Designing a nanobody against a CENP-V/GFA domain protein

An aspartate stands out in a largely hydrophobic loop of the target, a CENP-V/GFA domain-containing protein from Chaetothyriales. The binder modelled against it is a nanobody of 112 residues. All structures and binding outcomes here come from evaluating computer-built interfaces, and none is measured.

Target sequence: MSQRPEKVTGGCLCGSIRFDVAFPEEAPWPPNSCSCQCGICRKFSGSLISHDLILMPQQLSDITKAPTYKEYQSSEGGYRSFCSNCGSGLTWKLSFIPDMVIVFLGTIDEEFLMGNKIGDSEEQTEVGLTIKRDGGLCKELTSMNYGHIFWNNRIPGVTDQESLAGPKFPGSFPME

Starting nanobody: EVQLVESGGGLVQAGGSLRLSCVASGITISNQWMAWYRQPPGNERDWVATIVGKRINYADSVKGRFTVSRDNAKNTLYLQMNSLEPEDTATYYCWDLKYWIWGQGTLVTVSS

In silico complex, binder last:
């Protein structure tokens, strides 16, 4: 397993919003994560499944000062941040849980997800060009140890693959 | 069935101390994202403290006076409350993020 990094980086598509996510020794490693198939996550992300990193606010550098930072209130107490220039969705937070912020995993830089390219490793194969990489944190960042929420919204044969580890919740985290 | 049960509340004079317990059953709480909240009479529920792994964060109003700890062998989360003030009067709730479950609460009354 990969060692705990001091931090990973991410941002929006156009680069006007950049951030660090820190992993000091007292923070959980691997970090907590979940996926969501609710209608709001689908509309906000433009994807059938959102993949979410669950953090304490102290772990995330302050993105609110960027000129393109905007928020949208998607539900009572729920706020989603995005870049007003390129549209990238970045975070979700709940006003009544002030010690939590969700970062969308697709905003983490590719070198941390996939690792760095190994030298001259490009190779044409029957499935196209392949590249070998090392040092990626994909398994650690996508453990989904906090489960797959809104599982009842899954699309049979598309978003319900057997390889999905972790608990499945019909709606949000179980509240009843 | 997943259950959280708070205890240890009561009446205490200002300046006093109490220790609240939250006993979990149906889940193992080691390393879980758990929190203490409180609801003052007639007001909304306020965040008090969070524990995630080894990290513990406190609301500014309780920092230095309250301490969270977790006993994995007893599957119990604690809130040690020192230097209590009348403003600390509330029903205290234990909460688990993963299962989104609350306990029934335990009442703390701090008299002047």
């Amino acid at each position: 397993m990969s060692q705990r990094p001091e931090k990973v980086t991410g941002g929006c598509l156009c680069g006007s919003i950049r951030f660090d996510v820190a992993f000091p020794e007292e923070a959980p490693w691997p970090p907590n994560s979940c996926s969501c198939q609710c209608g709001i996550c689908r509309k906000f992300s433009g994807s059938l499944i959102s993949h979410d990193l669950i953090l304490m606010p102290q772990q995330l550098s302050d993105i609110t000062k960027a000129p393109t930072y905007k928020e949208y209130q998607s539900s009572e107490g729920g706020y989603r941040s995005f870049c007003s220039n390129c549209g990238s969705g970045l975070t979700w937070k709940l006003s009544f849980i002030p010690d939590m912020v969700i970062v969308f995993l697709g905003t983490i830089d590719e070198e941390f997800l996939m690792g760095n390219k190994i030298g001259d490793s490009e190779e044409q194969t029957e499935v196209g060009l392949t590249i070998k990489r090392d040092g990626g944190l994909c398994k650690e960042l996508t453990s989904m140890n906090y489960g797959h929420i809104f599982w009842n919204n899954r699309i049979p044969g598309v978003t319900d693959q057997e390889s999905l580890a972790g608990p499945k919740f019909p709606g949000s985290f179980p509240m009843e | 069935e997943v259950q959280l049960v708070e205890s240890g509340g009561g009446l205490v004079q200002a300046g006093g101390s109490l220790r609240l317990s939250c006993v979990a059953s149906g889940i193992t709480i080691s390393n879980q994202w758990m929190a203490w909240y409180r609801q003052p009479p007639g007001n909304e529920r306020d965040w008090v403290a969070t524990i995630v792994g080894k990290r513990i964060n406190y609301a500014d109003s309780v920092k230095g006076r309250f301490t969270v700890s977790r006993d994995n062998a007893k599957n119990t989360l604690y809130l040690q409350m020192n230097s209590l003030e009348p403003e600390d009067t509330a029903t205290y709730y234990c909460w688990d993020l993963k299962y989104w479950i609350w306990g029934q609460g335990t009442l703390v009354t701090v008299s002047s």

Numbering is sequential along each chain, with no antibody scheme. The aspartate is the target's D99, which hydrogen bonds to T50 and N57 in the binder's CDR2. In CDR1, binder W33 lies against target residues including M56 and Y146, while CDR3 reaches the target's F96, I97, F169 and F173. Each step mutates the incumbent, the best design so far, and is compared with it.

Problem: Is the R55Y variant a stronger binder?

Solution: Yes, it is predicted to be stronger. Binder R55, in CDR2, forms a salt bridge and a backbone hydrogen bond with target E26 and touches M56. Tyrosine gives up those bonds but spreads across the target's E26, A27, M56, Q58 and Q59, suggesting that broad packing is worth more here than pairing charges. R55Y is carried forward.

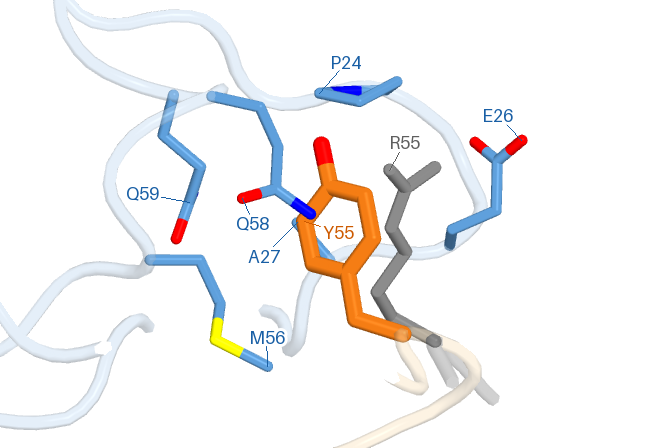
R55Y, with the old side chain in gray, the new one in orange, and target residues including E26, M56 and Q58 in blue. These views use one predicted model apiece and draw its polar contacts as dashes; the text follows the consensus of the predictions, so the two can differ.

Problem: Can you tell whether Y99K improves affinity for the target?

Solution: No, predicted affinity drops sharply. Binder Y99, in CDR3, rests against target F169. Lysine finds no lasting partner, and the nanobody adopts a different pose. The contact between aromatic rings probably helps hold CDR3 in place.

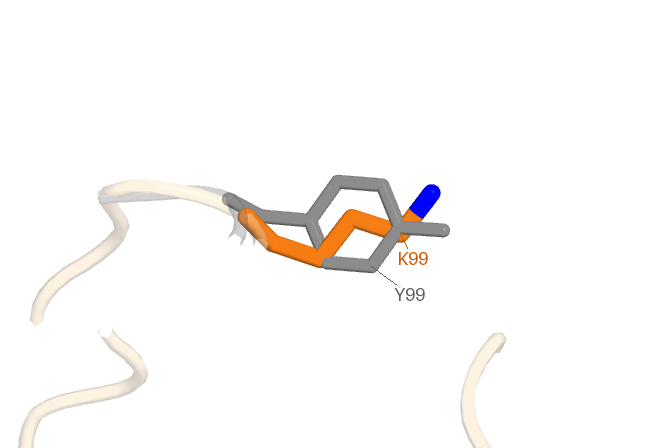
Y99K, with the old binder laid onto the new pose and no target residue near enough to draw.

Problem: Is this binder improved by Y55L+L97D?

Solution: It appears not; modelled binding worsens greatly. In the incumbent, Y55 covers the patch around target M56, and L97 in CDR3 touches target Y146 and F173. The variant cannot be placed reliably on the target. Burying a carboxylate among aromatic rings is a plausible cost, but the two mutations are not separated here.

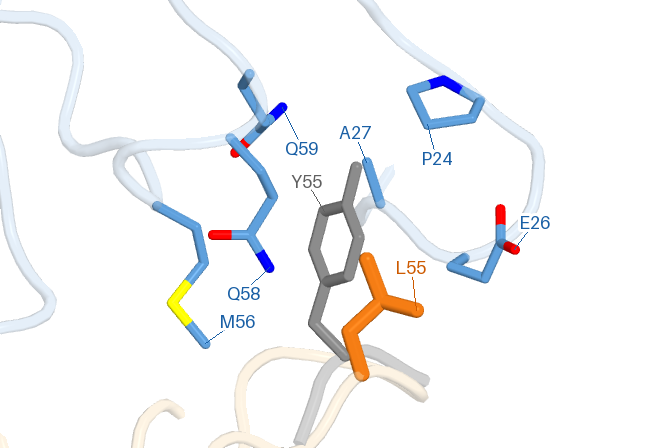
Y55L, with the variant laid onto the earlier pose beside target E26, M56 and Q58.

Problem: Compared with the incumbent, does the W33I version have improved binding?

Solution: No, computed binding declines steeply. Binder W33 contacts the target's I54, L55, M56, D99, M100 and Y146, whereas the isoleucine variant has no dependable binding arrangement. A short, branched side chain probably cannot span the surface that the flat ring covers.

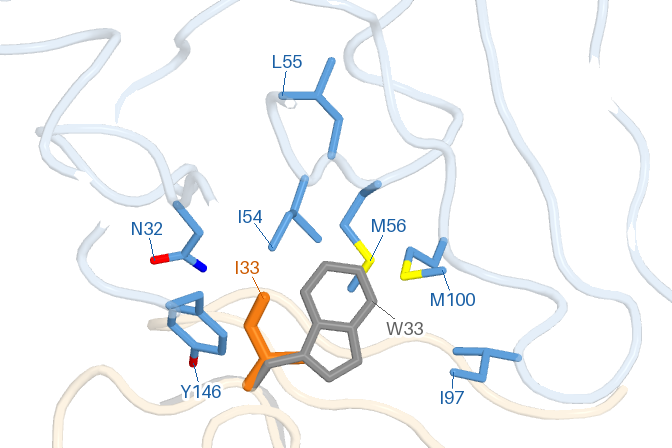
W33I, with the variant laid onto the earlier pose among target I54, M56, M100 and Y146.

Problem: In your view, is Y55N a gain or a loss for binding?

Solution: Seemingly a loss, by prediction. Binder N55 regains the backbone hydrogen bond to target E26 and adds one to Q58, but stops packing against A27, Q58 and Q59. The polar bonds apparently do not repay the loss of the ring's surface.

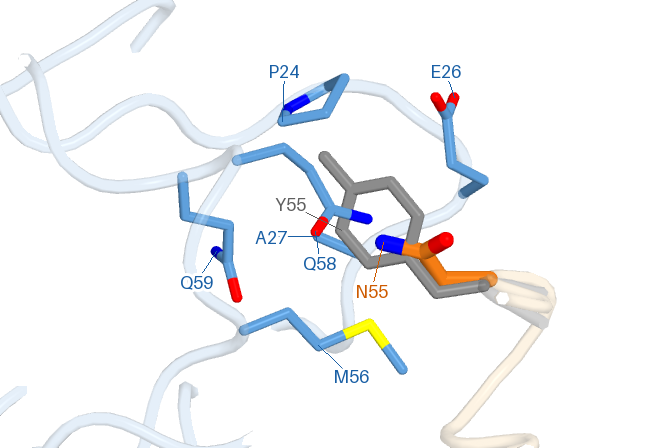
Y55N beside target E26, A27, M56, Q58 and Q59.

Problem: Is the W100E variant a stronger binder?

Solution: No, it is predicted to be far weaker. Binder W100, in CDR3, nestles among the target's F96, I97, F173 and P174. With glutamate, no convincing complex emerges. These nonpolar residues likely offer a charged group nothing in exchange for the water it must shed.

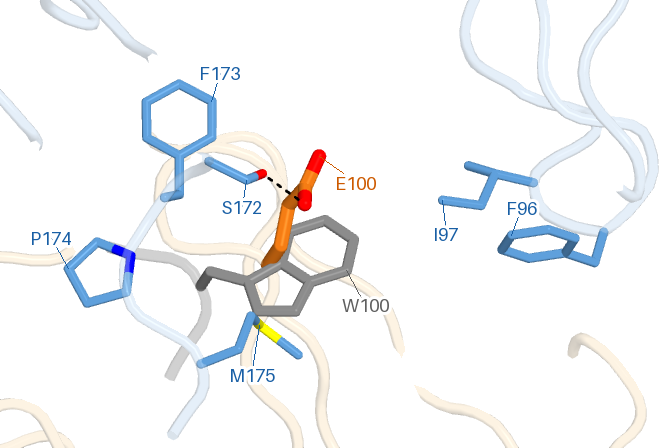
W100E with target F96, I97, F173, P174 and M175.

Problem: Could you say whether W33Y improves the affinity of this binder?

Solution: Yes, expected affinity improves. Tyrosine packs less widely than tryptophan, touching target I97 and Y146, but it keeps the backbone hydrogen bond to Y146 and adds a bond to the backbone of target D99. An aromatic ring with a polar tip seems to suit this spot.

CDR2 adjusts too. Binder K54 gains a salt bridge to target E25, and binder Y55 trades packing on target A27 and Q59 for hydrogen bonds to Q58 and D99, while binder N57 loses its bond to Q58. The incumbent becomes R55Y+W33Y.

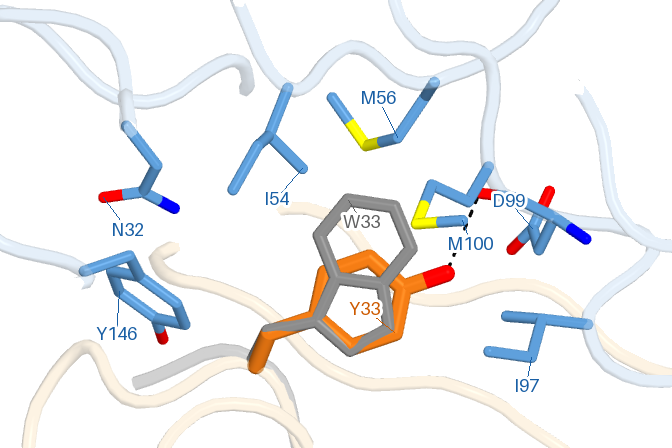
W33Y among target M56, I97, D99, M100 and Y146.

Problem: Is this binder improved by N57H?

Solution: It appears not; predicted binding worsens. Histidine touches and hydrogen bonds to target D99 just as asparagine does, so the local contacts do not explain the result. Elsewhere, binder Y37 and W102 lose contact with target F96, and the salt bridge from binder K54 to target E25 disappears.

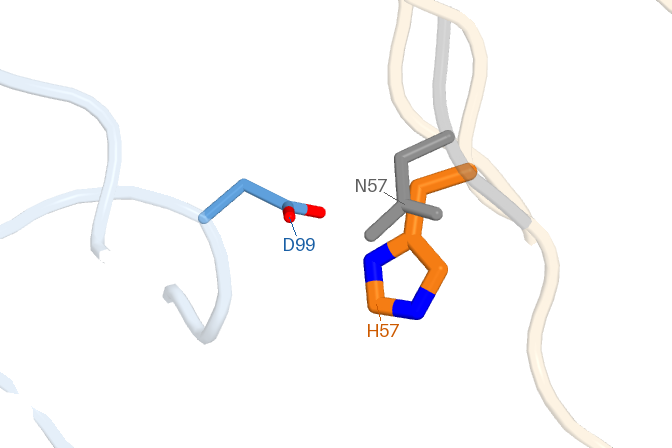
N57H next to target D99.

Problem: Set against the incumbent, does Y55G+L97S have improved binding?

Solution: No, modelled binding declines severely, and the variant has no trustworthy placement. Glycine removes the ring that meets target E26, M56, Q58 and D99, while serine replaces the leucine lying against target M100, Y146 and F173. Either loss of packing, or both, could be responsible.

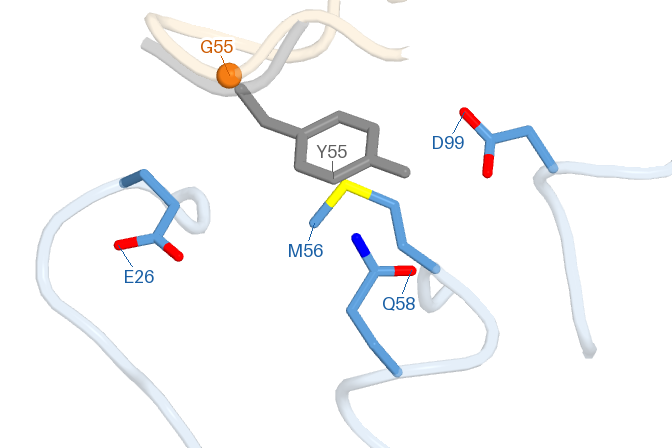
Y55G, with the variant laid onto the earlier pose near target E26, M56, Q58 and D99.

Problem: Would you call Y55S a gain or a loss for binding?

Solution: Seemingly a loss, as computed. Serine preserves the backbone bond to target E26 and still touches M56, but lacks tyrosine's contacts with target Q58 and D99. Binder N57 picks up a bond to Q58, and binder K54 loses its salt bridge. As with asparagine, a small polar side chain seems to leave too much of this patch uncovered.

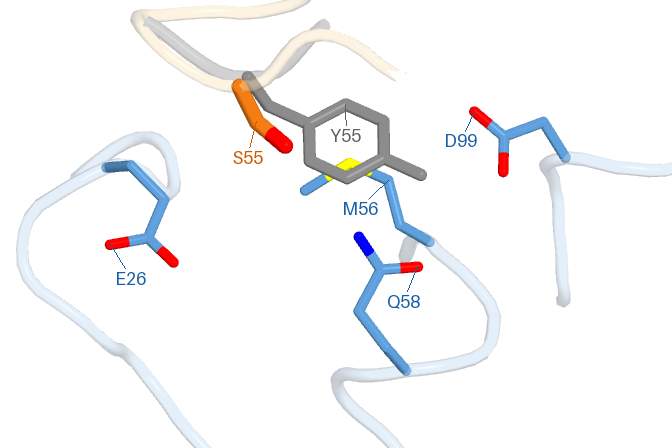
Y55S beside target E26, M56, Q58 and D99.

Problem: Is the Y55L+Y99K variant a stronger binder?

Solution: No, it is expected to be weaker. Binder L55 lacks tyrosine's side-chain hydrogen bonds but packs broadly, on target E26, A27, M56 and Q59. Binder K99 loses target F169 and only grazes P174. Since Y99K alone is harmful in an earlier step, it is the likelier cause, although the drop is smaller here.

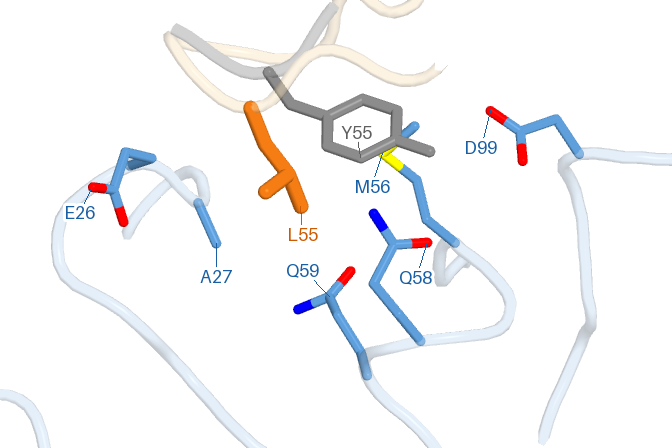
Y55L with target E26, A27, M56 and Q59.

Problem: Can you tell whether K98V improves affinity?

Solution: No, computed affinity falls a long way. Binder K98, in CDR3, lies along target Y146 and hydrogen bonds to the backbone of N145. Valine touches target Y146 and F169 but cannot make that bond. Binder Y37, W47 and L97 also lose contacts, so the lysine may act as a tether that helps seat its surroundings.

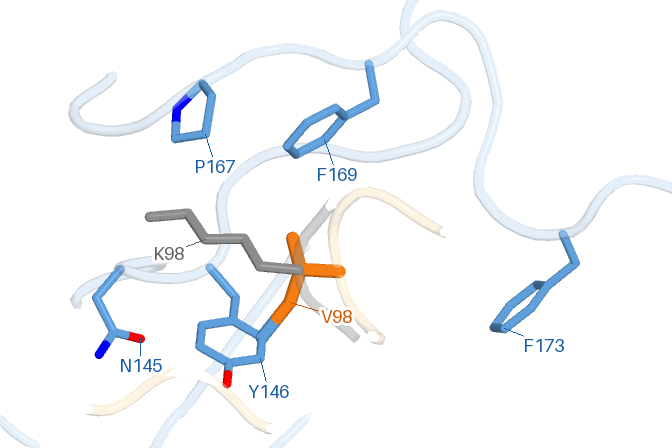
K98V near target N145, Y146 and F169.

Problem: Is this binder improved by Y99L?

Solution: It appears not; predicted binding is much worse. Leucine leaves target F169 and merely brushes F173, P174 and M175. Binder W100 gains target L94, but binder Y33, Y37 and W47 each lose packing. With both lysine and leucine falling short, the position seems to need an aromatic ring's shape and reach.

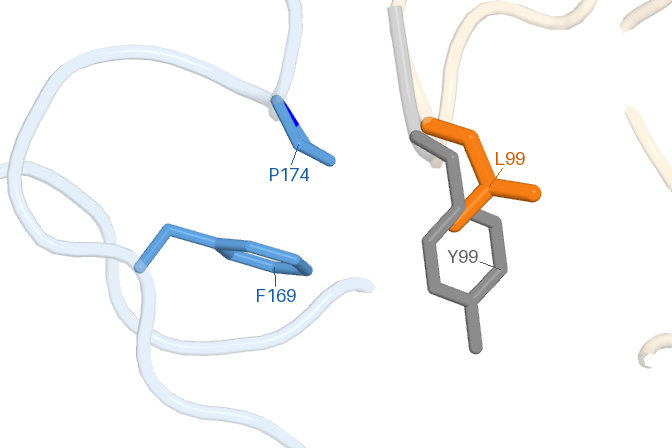
Y99L beside target F169 and P174.

Problem: Compared with the incumbent, does V52N+Y55L have improved binding?

Solution: Yes, modelled binding improves. In CDR2, binder N52 keeps valine's contacts with target P28 and M56 and adds a hydrogen bond to target N32. Binder L55 gives up tyrosine's bonds to target Q58 and D99 but keeps the backbone bond to E26 and extends its packing to A27 and Q59.

Binder Y33, T50 and N57 now also touch target M56, while the contacts of binder Y33 with target I97, Y37 with F96, and K54 with E25 lapse. The new bond and the closer fit around M56 may both help, but neither mutation can be credited alone. Both join W33Y in the incumbent.

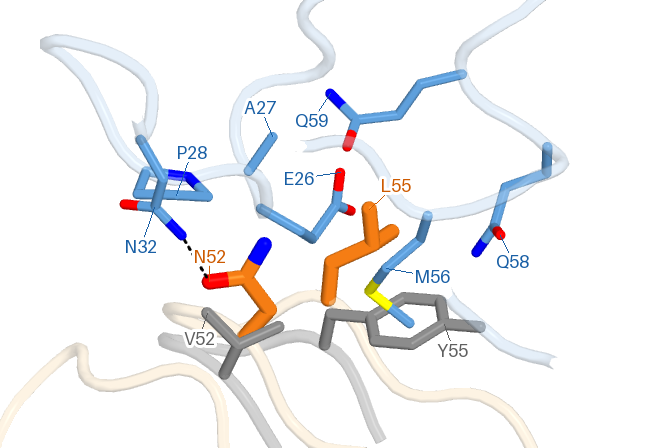
V52N+Y55L with target E26, P28, N32, M56 and Q58.

Problem: On this incumbent, is N57H a gain or a loss for binding?

Solution: Seemingly neither; the prediction is a wash. Histidine retains asparagine's packing on target M56 and D99 and its bond to D99, and touches Q58 instead of bonding to it. The same mutation is a loss earlier, so its effect appears to depend on its CDR2 neighbours. The incumbent keeps N57.

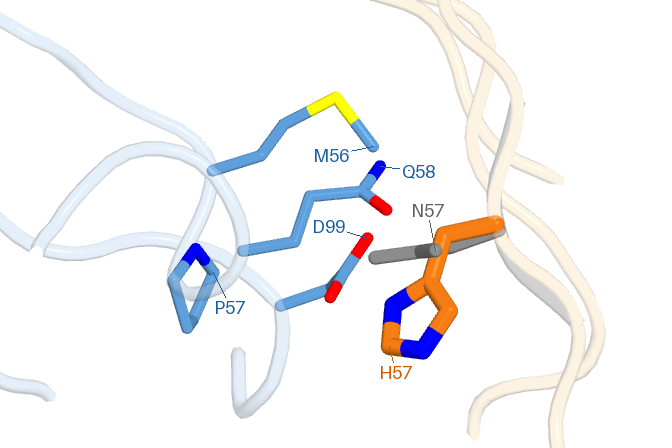
N57H among target M56, P57, Q58 and D99.

Problem: Is the N57S variant a stronger binder?

Solution: No, it is predicted to bind about as well. Serine loses asparagine's packing and its bond to target Q58 but still bonds to target D99. The backbone of binder I56 takes up a bond to Q58, which may compensate. The mutation is not kept.

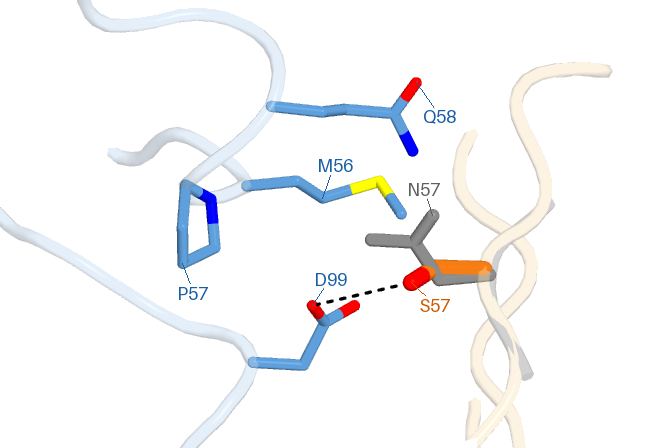
N57S among target M56, P57, Q58 and D99.

Problem: Could you say whether I101M improves affinity?

Solution: No, expected affinity is steady. Binder I101, in CDR3, only skims target P174, and methionine makes no persistent contact, so the position probably contributes little. A hydrogen bond appears between binder Q32 and target Y146 without evident benefit, and the incumbent stands.

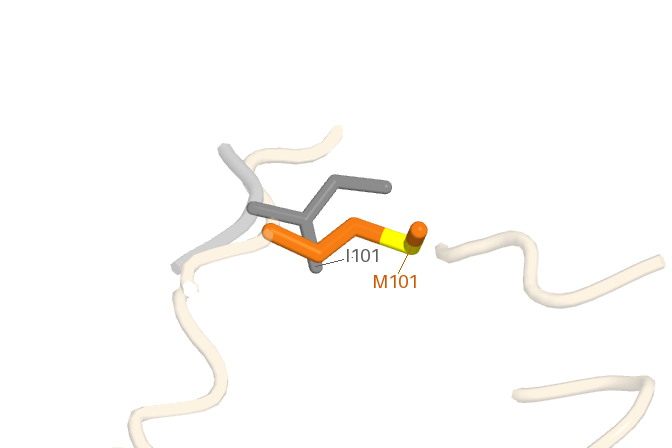
I101M, with no target residue near enough to draw.

The best design overall is W33Y+V52N+R55L relative to the start. It is predicted to bind far better than the starting nanobody, and its interface is modelled with confidence.

Final nanobody: EVQLVESGGGLVQAGGSLRLSCVASGITISNQYMAWYRQPPGNERDWVATINGKLINYADSVKGRFTVSRDNAKNTLYLQMNSLEPEDTATYYCWDLKYWIWGQGTLVTVSS

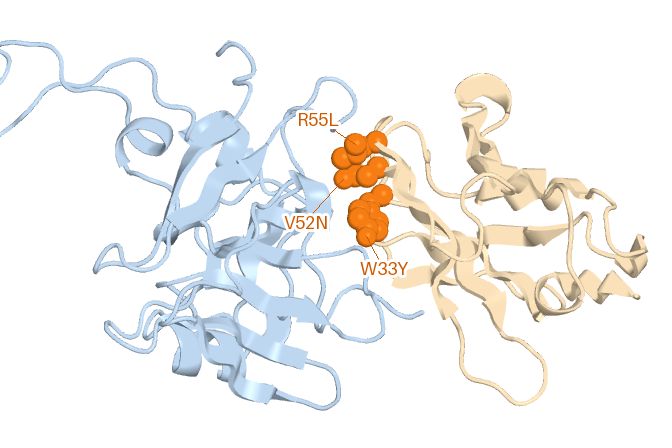
The whole final complex, with the target in pale blue, the binder in pale orange, and side chains that differ from the start as orange spheres.

For this target, the predictions favor an aromatic residue at binder position 33, with tyrosine the best of those tried, lying against target M56 and Y146 and bonding to the backbone of D99. In CDR3 they favor K98 reaching the backbone of target N145, Y99 near target F169, and W100 on the nonpolar patch around target F173. Hydrophobic L97 in the binder also looks worth keeping, though it is only ever changed alongside another mutation.

In CDR2, the predictions favor a bulky, largely nonpolar side chain at position 55, best as leucine paired with N52, which bonds to target N32. Binder position 57 is tolerant in that setting, where every residue tried keeps a hydrogen bond to target D99, and position 101 accepts methionine. They disfavor small polar residues at binder position 55, an acid at 100, valine in place of the lysine at 98, and loss of the aromatic ring at 33, 99 or 100.